Nanobody variants against UPF0235 protein DTL42_04185

The target is UPF0235 protein DTL42_04185 from Pirellulaceae: MNVNVQPHPLGCVLEIKAQPGARKTELRGLQAGSLKVCVTEVAEKGKANKAIVNFLRKTWKLRGSQLEILSGETSSQKKLLIRNVSPEALVELLIASGVTES

The starting nanobody, numbered sequentially along its chain: EVQLVESGGGLVQPGGSLTLSCAASGFISRILVTAWYRQAPGKKRELVAGISSSGFTFYADSVKGRFTISRDNAKNSVYLQMNSLRAEDTAVYYCAAYLKLTGRRVNIYVYWGQGTLVTVSS

Co-folded model of the target and the binder:
Amino acid sequence: MNVNVQPHPLGCVLEIKAQPGARKTELRGLQAGSLKVCVTEVAEKGKANKAIVNFLRKTWKLRGSQLEILSGETSSQKKLLIRNVSPEALVELLIASGVTES
Amino acid sequence: EVQLVESGGGLVQPGGSLTLSCAASGFISRILVTAWYRQAPGKKRELVAGISSSGFTFYADSVKGRFTISRDNAKNSVYLQMNSLRAEDTAVYYCAAYLKLTGRRVNIYVYWGQGTLVTVSS
């Protein structure tokens, strides 16, 4: 299992690969170290980004203020800040949410 | 390197109980998560339960309330207490250990045990 997670003074940074306009909202495992996140919302006016953040927050039972897209707002390849979560704790959340395909 | 040895599998009647154990040896200080997976014939391997080095536990929905994962640090062992067993719990159960490798990037490696068979049949 190879996942790109960087330490950050406020928590950790996770690399994600977004797939907007998918048939359903789900995690689809890892691709080249990035977490694949599918959402049904289209890549328009930040709709997909809001859906991604909301989906991950609910999936990992985090507070709304803990998740922020740091880069890649208009790209499928994004960096997500997760506040108050260590890189180790994030890996625990990935495993708990069934992300084991690598 | 980490070596994992599962034990405790066997034949049990519906409604019965079993305790599986996973003894870890080798470079165990880097283990972040130890988890149980199961695989029934013709089905994909699925997560059953896991426990982190900090003691956080998590369960598949299908086993919540029936299975309990725990850890004994003195014995370097993780246990899966399985209660109220059903026919659909029949599978080979695998222990997995997730290790963090240090460096500029965080990489997670997984080591697998060889599995222990649980059969639930009347």
């Amino acid at each position: 299992m190879n996942v790109n997670v960087q330490p950050h003074p406020l928590g950790c940074v996770l690399e994600i690969k977004a797939q907007p306009g998918a048939r359903k909202t789900e995690l689809r495992g890892l691709q080249a170290g990035s977490l694949k996140v599918c959402v049904t919302e289209v890549a328009e006016k930040g709709k997909a980004n809001k859906a991604i953040v909301n989906f991950l927050r609910k999936t990992w039972k985090l507070r709304g203020s803990q998740l922020e897209i740091l880069s890649g707002e208009t790209s499928s390849q994004k960096k997500l800040l997760i506040r108050n979560v260590s890189p180790e704790a994030l890996v625990e959340l990935l495993i708990a949410s069934g992300v084991t395909e690598s | 390197e980490v070596q994992l040895v599962e034990s405790g599998g066997g034949l049990v009647q519906p409604g019965g109980s079993l305790t599986l154990s996973c003894a870890a040896s080798g470079f165990i200080s880097r283990i972040l998560v130890t988890a149980w997976y199961r695989q029934a014939p013709g089905k994909k391997r699925e997560l059953v339960a896991g426990i982190s080095s900090s003691g956080f536990t998590f369960y598949a929905d299908s086993v919540k309330g029936r299975f309990t994962i725990s850890r004994d640090n003195a014995k370097n062992s993780v246990y899966l207490q399985m209660n109220s067993l059903r026919a659909e719990d029949t599978a080979v159960y695998y222990c997995a250990a997730y290790l963090k490798l240090t460096g500029r990037r965080v990489n997670i490696y997984v080591y697998w045990g060889q599995g222990t068979l649980v059969t639930v049949s009347s």

All structures and shifts in binding described here come from a computational model that assesses predicted interfaces, not from measurements.

1. What happens when the binder takes p.Phe56Ile in CDR2 and p.Ile108Pro in CDR3? Prediction: The variant ranks worse than the starting design, which remains the current lead. Binder Phe56 only grazes target Glu92, whereas Ile108 lies against target Met1 and Val91 and shares a backbone hydrogen bond with Met1. The variant cannot be placed reliably. Proline lacks an amide hydrogen and could disturb that backbone pairing, but either change may be responsible.

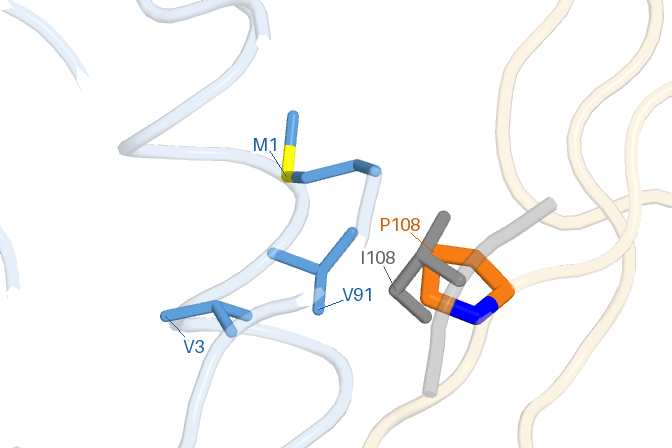
The p.Ile108Pro change, with the old side chain in gray, the new one in orange, and target Met1, Val3 and Val91 in blue. Throughout, dashed lines are the polar contacts of just the one model drawn; the text counts only contacts that most of the models share.

2. How does the binder fare with p.Ser52Asn in CDR2 and p.Ile108Tyr? Prediction: It ranks about level with the current lead, and neither change is kept. Asn52 retains serine's contact with target Glu92 and adds a hydrogen bond to it. Tyr108 preserves isoleucine's contacts and also reaches target Val3, while binder Val106 picks up target Pro87. Extra contacts do not necessarily mean stronger predicted binding.

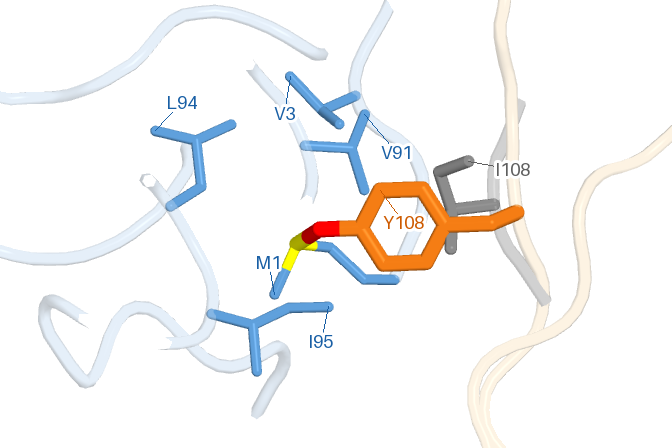
The p.Ile108Tyr change beside target Met1, Val3, Val91, Leu94 and Ile95.

3. What does p.Phe58Ser in CDR2 do by itself? Prediction: It is predicted to diminish binding and is dropped. The binder's Phe58 ring rests on Ile95 and Ala96, a nonpolar patch on a target helix. With serine there is no dependable model of the complex, probably because so small and polar a side chain leaves the patch uncovered.

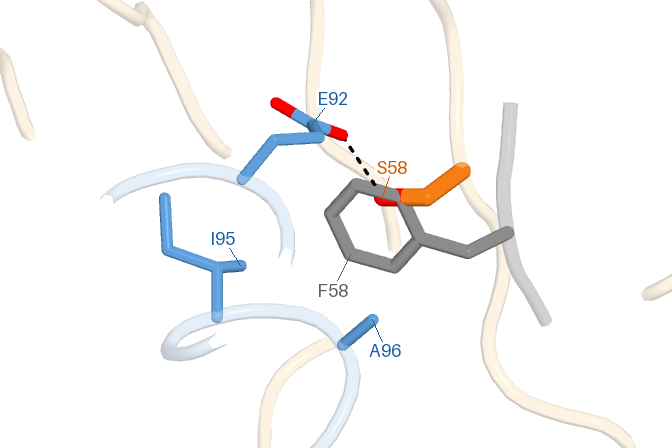
The p.Phe58Ser change near target Glu92, Ile95 and Ala96.

4. What is the effect of p.Ile108Thr alone? Prediction: The modelled interaction gets weaker, so the current lead stands. Threonine is branched like isoleucine, but would bring a hydroxyl group to where the binder meets target Met1 and Val91. The variant's placement is uncertain, though the result suggests that polarity so close to the backbone suits this greasy spot poorly.

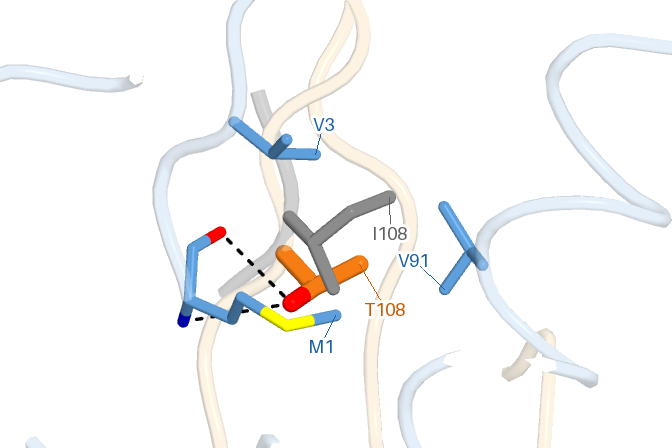
The p.Ile108Thr change with target Met1, Val3 and Val91.

5. What follows from p.Tyr98Val and p.Asn107Met, both in CDR3? Prediction: The variant is predicted to bind about as well as the current lead and is not adopted. Val98 touches target Ile95 as tyrosine does, and Met107 stays as marginal to target Met1 and Asn2 as asparagine. Binder Ile108 gains target Val3 while binder Val33 loses Ile95, an exchange that may roughly balance.

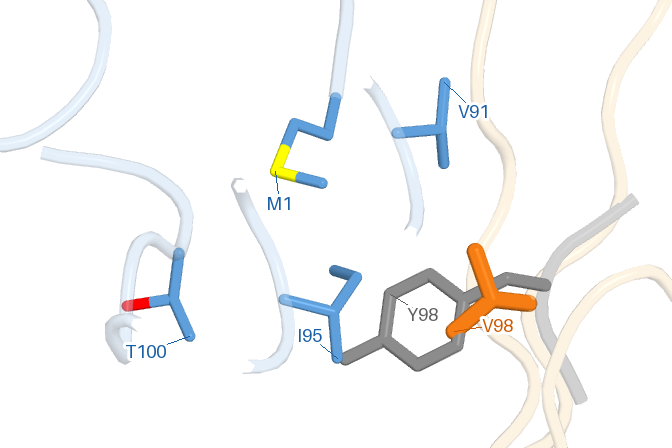
The p.Tyr98Val change among target Met1, Val91, Ile95 and Thr100.

6. How does p.Tyr98Phe compare? Prediction: This change is predicted to boost binding, and the variant becomes the current lead. Both rings sit against target Ile95, so the contacts alone do not explain the gain. The only chemical difference is the loss of a hydroxyl group, and a wholly nonpolar ring may be a better neighbor for the target's isoleucine.

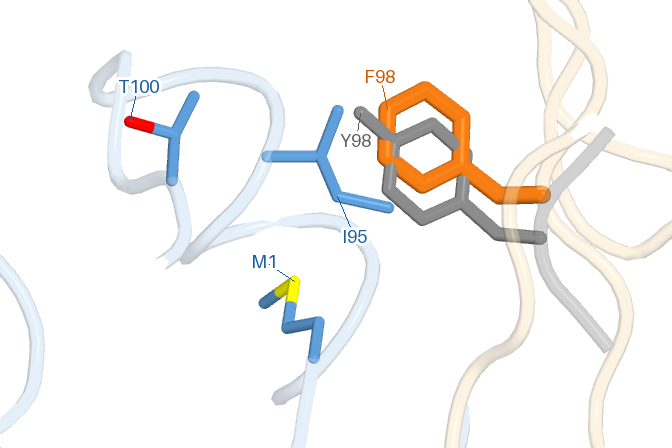
The p.Tyr98Phe change beside target Met1, Ile95 and Thr100.

7. With Phe98 in place, what do p.Ser52Arg and p.Ile108Phe do? Prediction: The variant is a far poorer predicted binder and is set aside. In the current lead, Ser52 meets target Glu92 and Ile108 meets target Met1 and Val91; for the variant, no trustworthy arrangement emerges. Since a ring at 108 is tolerated in variant 2, crowding by arginine is a reasonable suspect despite its attraction to glutamate, but that change is not tested alone.

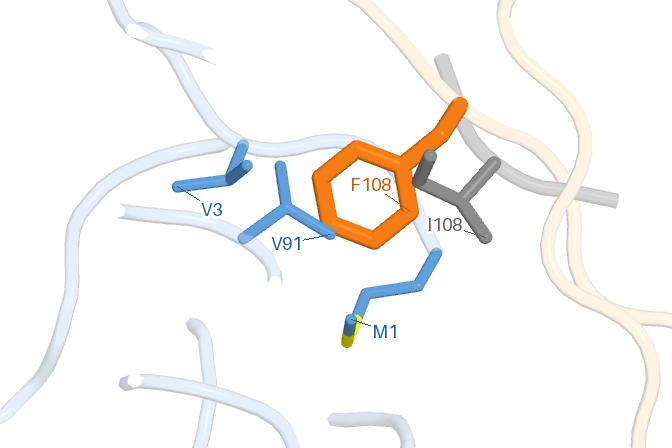
The p.Ile108Phe change with target Met1, Val3 and Val91.

8. What comes of p.Asn107His? Prediction: The modelled interaction is essentially unchanged, and the current lead keeps Asn107. That residue only brushes target Met1 and Asn2, whereas histidine settles against Asn2 and hydrogen bonds to it. A bond at the target's chain end may gain little over the bonds to water that it replaces.

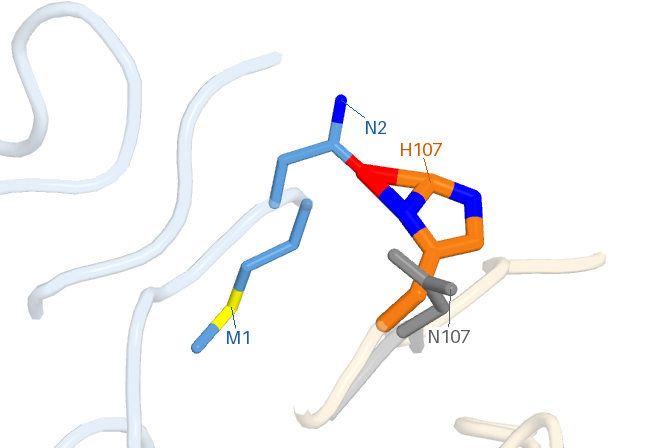
The p.Asn107His change next to target Met1 and Asn2.

9. How does the binder respond to p.Leu32Lys in CDR1? Prediction: It is predicted to bind far worse, so leucine stays. Binder Leu32 leans on Glu88 and Val91 in the target helix. Lysine could in principle pair with the glutamate, yet the variant has no convincing bound position. Losing leucine's nonpolar packing and placing a charge near Val91 probably outweigh any attraction.

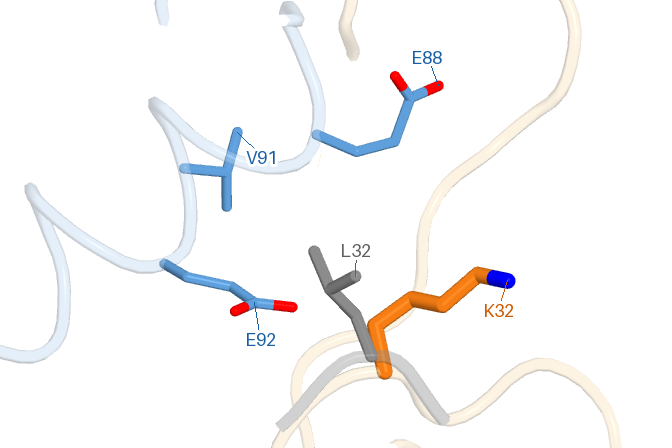
The p.Leu32Lys change near target Glu88, Val91 and Glu92.

10. Where does p.Lys100Arg in CDR3 leave the design? Prediction: It ranks about the same, and the change is not carried forward. Binder Lys100 both lies against target Glu88 and forms a salt bridge with it. Arginine gives up the packing but keeps the bridge, which suggests that either positive side chain serves here.

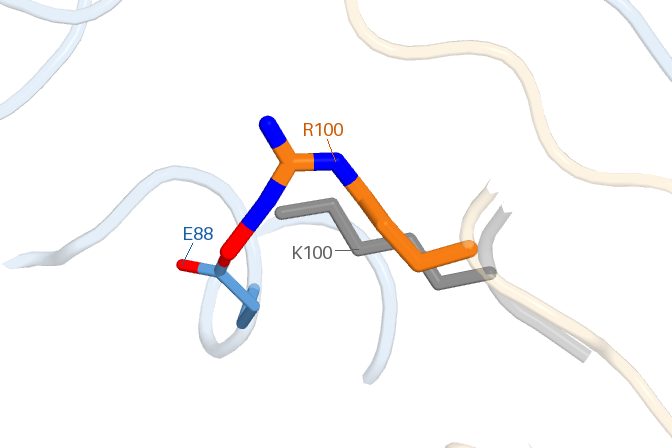
The p.Lys100Arg change with target Glu88.

11. What results from combining p.Phe58Asn with p.Val106Phe in CDR3? Prediction: The variant is a comparable predicted binder, leaving the current lead in place. The nanobody shifts on the target. Asn58 loses target Ile95 but touches Ala96 and Ser97 and hydrogen bonds to the Ala96 backbone. Phe106 keeps target Val91 while trading Val3 and Val5, including a backbone bond to Val3, for Pro87 and Glu88. Among other rearrangements, binder Ser53 bonds to target Glu92 and binder Leu32 leaves Val91. The new contacts may offset the missing ring at 58.

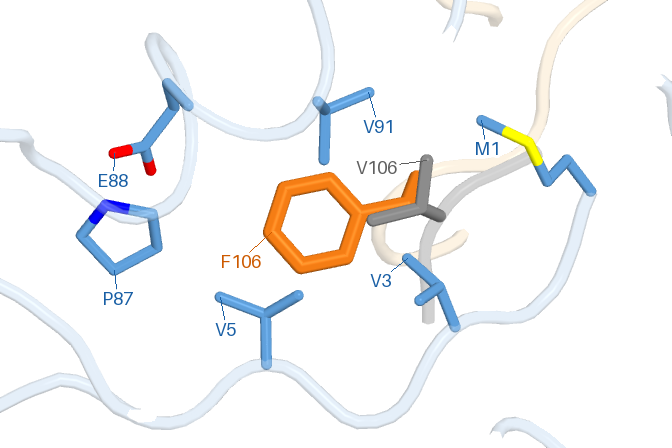
The p.Val106Phe change, with the old binder laid onto the new pose, near target Met1, Val3, Val5, Pro87, Glu88 and Val91.

12. What about p.Val33Tyr in CDR1 together with p.Phe56Glu? Prediction: The modelled interaction gets much weaker, and both changes are dropped. Binder Val33 sits against target Ile95, and Phe56 skims target Glu92. No reliable complex is found for the variant. Tyrosine may be too bulky at 33, and glutamate at 56 may repel Glu92; the two effects cannot be separated.

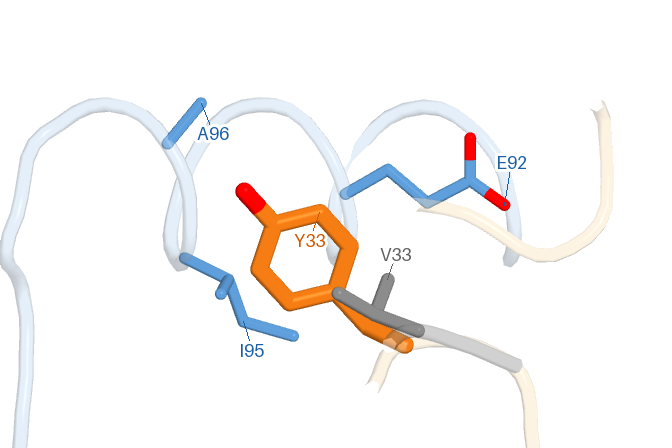
The p.Val33Tyr change beside target Glu92, Ile95 and Ala96.

13. How does p.Ile108Val fare? Prediction: It is predicted to leave binding about the same, so Ile108 is retained. Valine loses the packing against target Met1 but holds the backbone bond to it and the contact with target Val91. Threonine has nearly the same shape and ranks worse in variant 4, which points to nonpolar character mattering more than length.

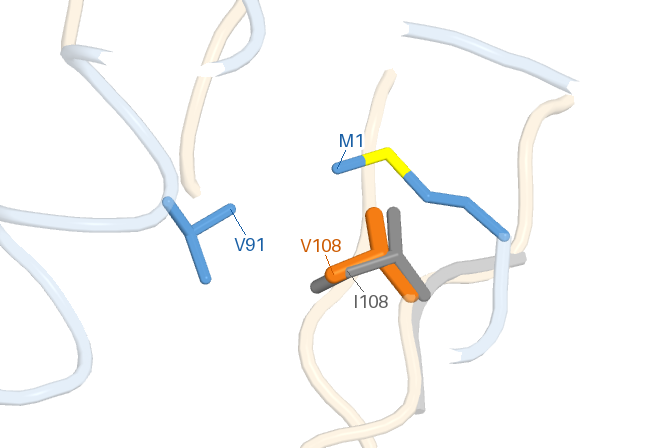
The p.Ile108Val change with target Met1 and Val91.

14. What do p.Thr57Ile in CDR2 and p.Asn107Gln do together? Prediction: The variant is a better predicted binder and becomes the current lead. Neither threonine nor isoleucine at 57 touches the target consistently, and Gln107, like asparagine, hardly reaches target Met1 and Asn2. The gains appear elsewhere: binder Ser52 and Ser54 now hydrogen bond to target Glu92, and Phe56 closes against it. Ile57 might adjust the CDR2 loop, but neither change can be credited individually.

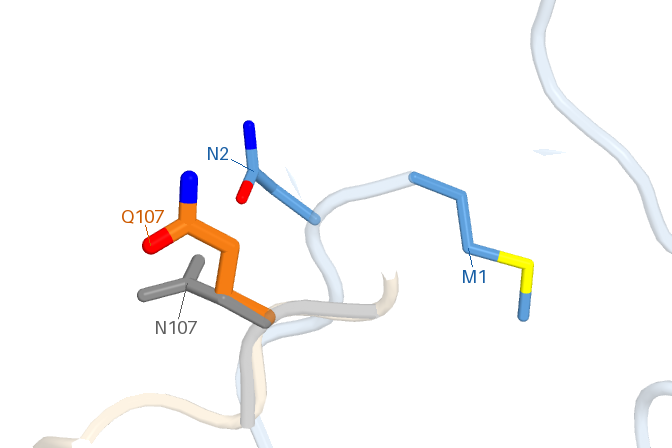
The p.Asn107Gln change near target Met1 and Asn2.

15. What is the outcome of p.Phe56Asn with p.Phe98Pro? Prediction: The pair is predicted to diminish binding greatly and is not kept. In the current lead, Phe56 covers target Glu92, Leu93 and Ala96, and Phe98 covers target Ile95. How the variant would sit is unresolved. Removing both rings plausibly strips away nonpolar packing, and proline may also distort the base of CDR3.

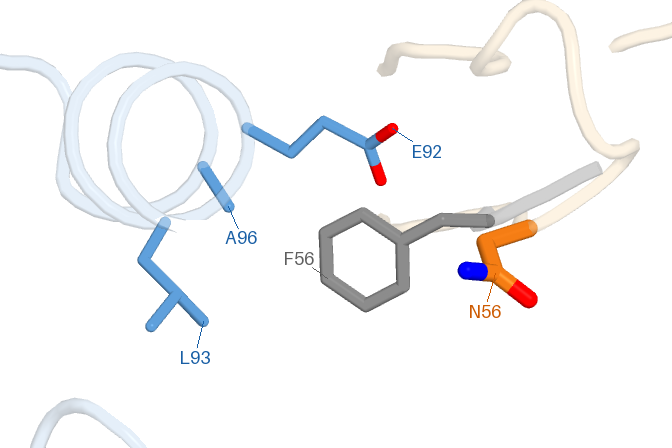
The p.Phe56Asn change beside target Glu92, Leu93 and Ala96.

16. What happens with p.Ser52Ala and p.Ser54Ile, both in CDR2? Prediction: The variant is predicted to bind far better and takes over as the current lead. Both serines hydrogen bond to target Glu92 beforehand. Afterward the nanobody repositions: Ala52 only grazes target Glu92 and Ala96, while Ile54 lies on target Ala89 and Glu92 and bonds to Glu92 through its own backbone. Binder Val33 gains Glu92 and Ala96, and framework Leu47 moves from target Ala96 to Ser97; binder Leu32 loses Val91, and Phe56 loses Glu92. A closer nonpolar fit along the helix may more than repay the lost hydroxyl bonds, though each change's share is unknown.

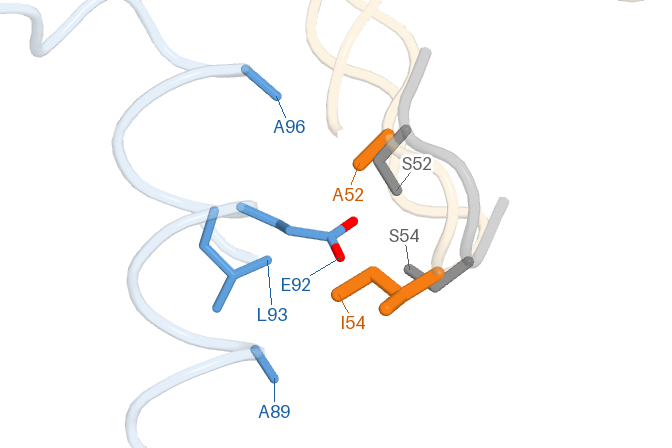
The p.Ser54Ile and p.Ser52Ala changes, with the old binder laid onto the new pose, beside target Ala89, Glu92, Leu93 and Ala96.

17. How do p.Gly50Arg in CDR2 and p.Phe98Met affect the design? Prediction: It ranks far worse, and the current lead holds. Binder Gly50 lies just within reach of target Ala96, and Phe98 rests on target Ile95 and Thr100. The variant cannot be positioned with any certainty. Arginine may find no room where glycine sits, and flexible methionine may replace the flat ring poorly.

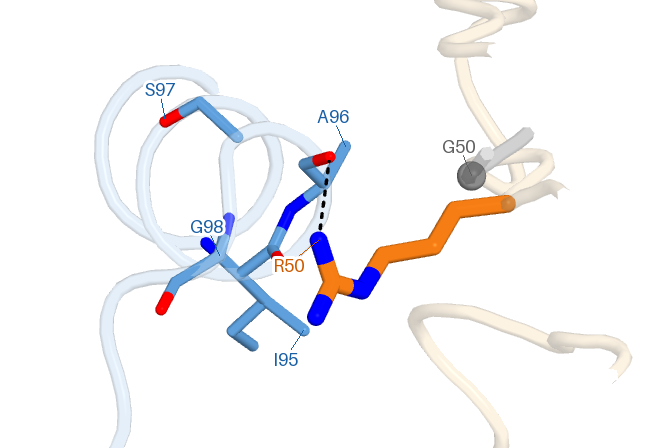
The p.Gly50Arg change near target Ile95, Ala96, Ser97 and Gly98.

18. What do p.Val33Phe and p.Ile108Met bring? Prediction: The modelled interaction gets far weaker, and neither change is kept. Binder Val33 nestles among target Glu92, Ile95 and Ala96, and Ile108 also touches Ile95. The variant yields no well-defined complex. As in variant 12, a ring at 33 may crowd the helix, although a second change clouds the reading both times.

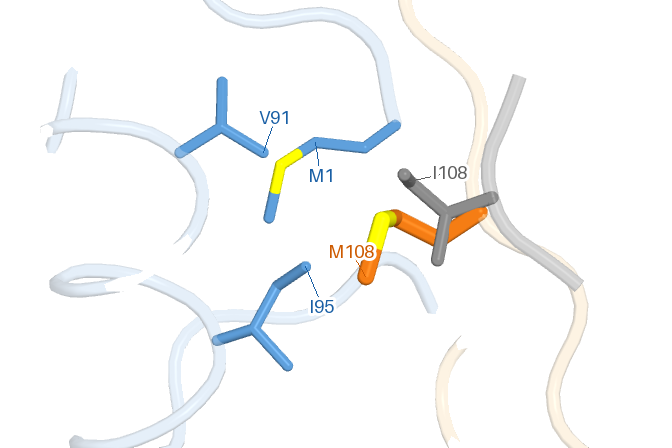
The p.Ile108Met change, with the variant laid onto the earlier design's pose, near target Met1, Val91 and Ile95.

The best design overall is variant 16, which carries p.Ser52Ala, p.Ser54Ile, p.Thr57Ile, p.Tyr98Phe and p.Asn107Gln. It ranks far better than the starting design, and its interface is predicted with confidence.

Its sequence: EVQLVESGGGLVQPGGSLTLSCAASGFISRILVTAWYRQAPGKKRELVAGIASIGFIFYADSVKGRFTISRDNAKNSVYLQMNSLRAEDTAVYYCAAFLKLTGRRVQIYVYWGQGTLVTVSS

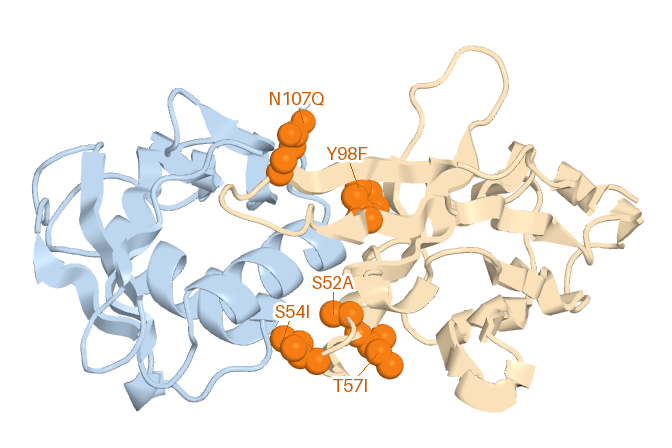
The whole final complex, with the target in pale blue, the binder in pale orange, and the side chains that differ from the start as orange spheres.

For this target, the predictions favor a largely nonpolar binder surface laid along the helix from Ala89 to Ser97. Aromatic rings suit binder positions 56, 58 and 98. In the best design, Phe56 meets target Thr59, Trp60, Lys61, Leu93 and Ala96; Phe58 meets target Thr59, Ala96 and Ser97; and Phe98 meets target Ile95 and Thr100. The binder's aliphatic Leu32, Val33, Leu47, Ile54 and Ile108 fill in around them, with small residues at 50 and 52. Hydrogen bonds come largely from the binder's backbone, at Ser53 and Ile54 to target Glu92 and at Ile57 to target Lys61, joined by the Ser53 side chain bonding to Glu92.

The predictions disfavor lysine at binder position 32, serine at 58 and threonine at 108, each tested alone. With less certainty, because the changes come in pairs, they also argue against rings at 33, arginine at 50 or 52, proline at 98 or 108, and giving up the ring at 56. Position 107 accepts several side chains, and 100 takes lysine or arginine. Overall, the predictions favor a snug nonpolar fit to the helix over simply adding hydrogen bonds or opposite charges.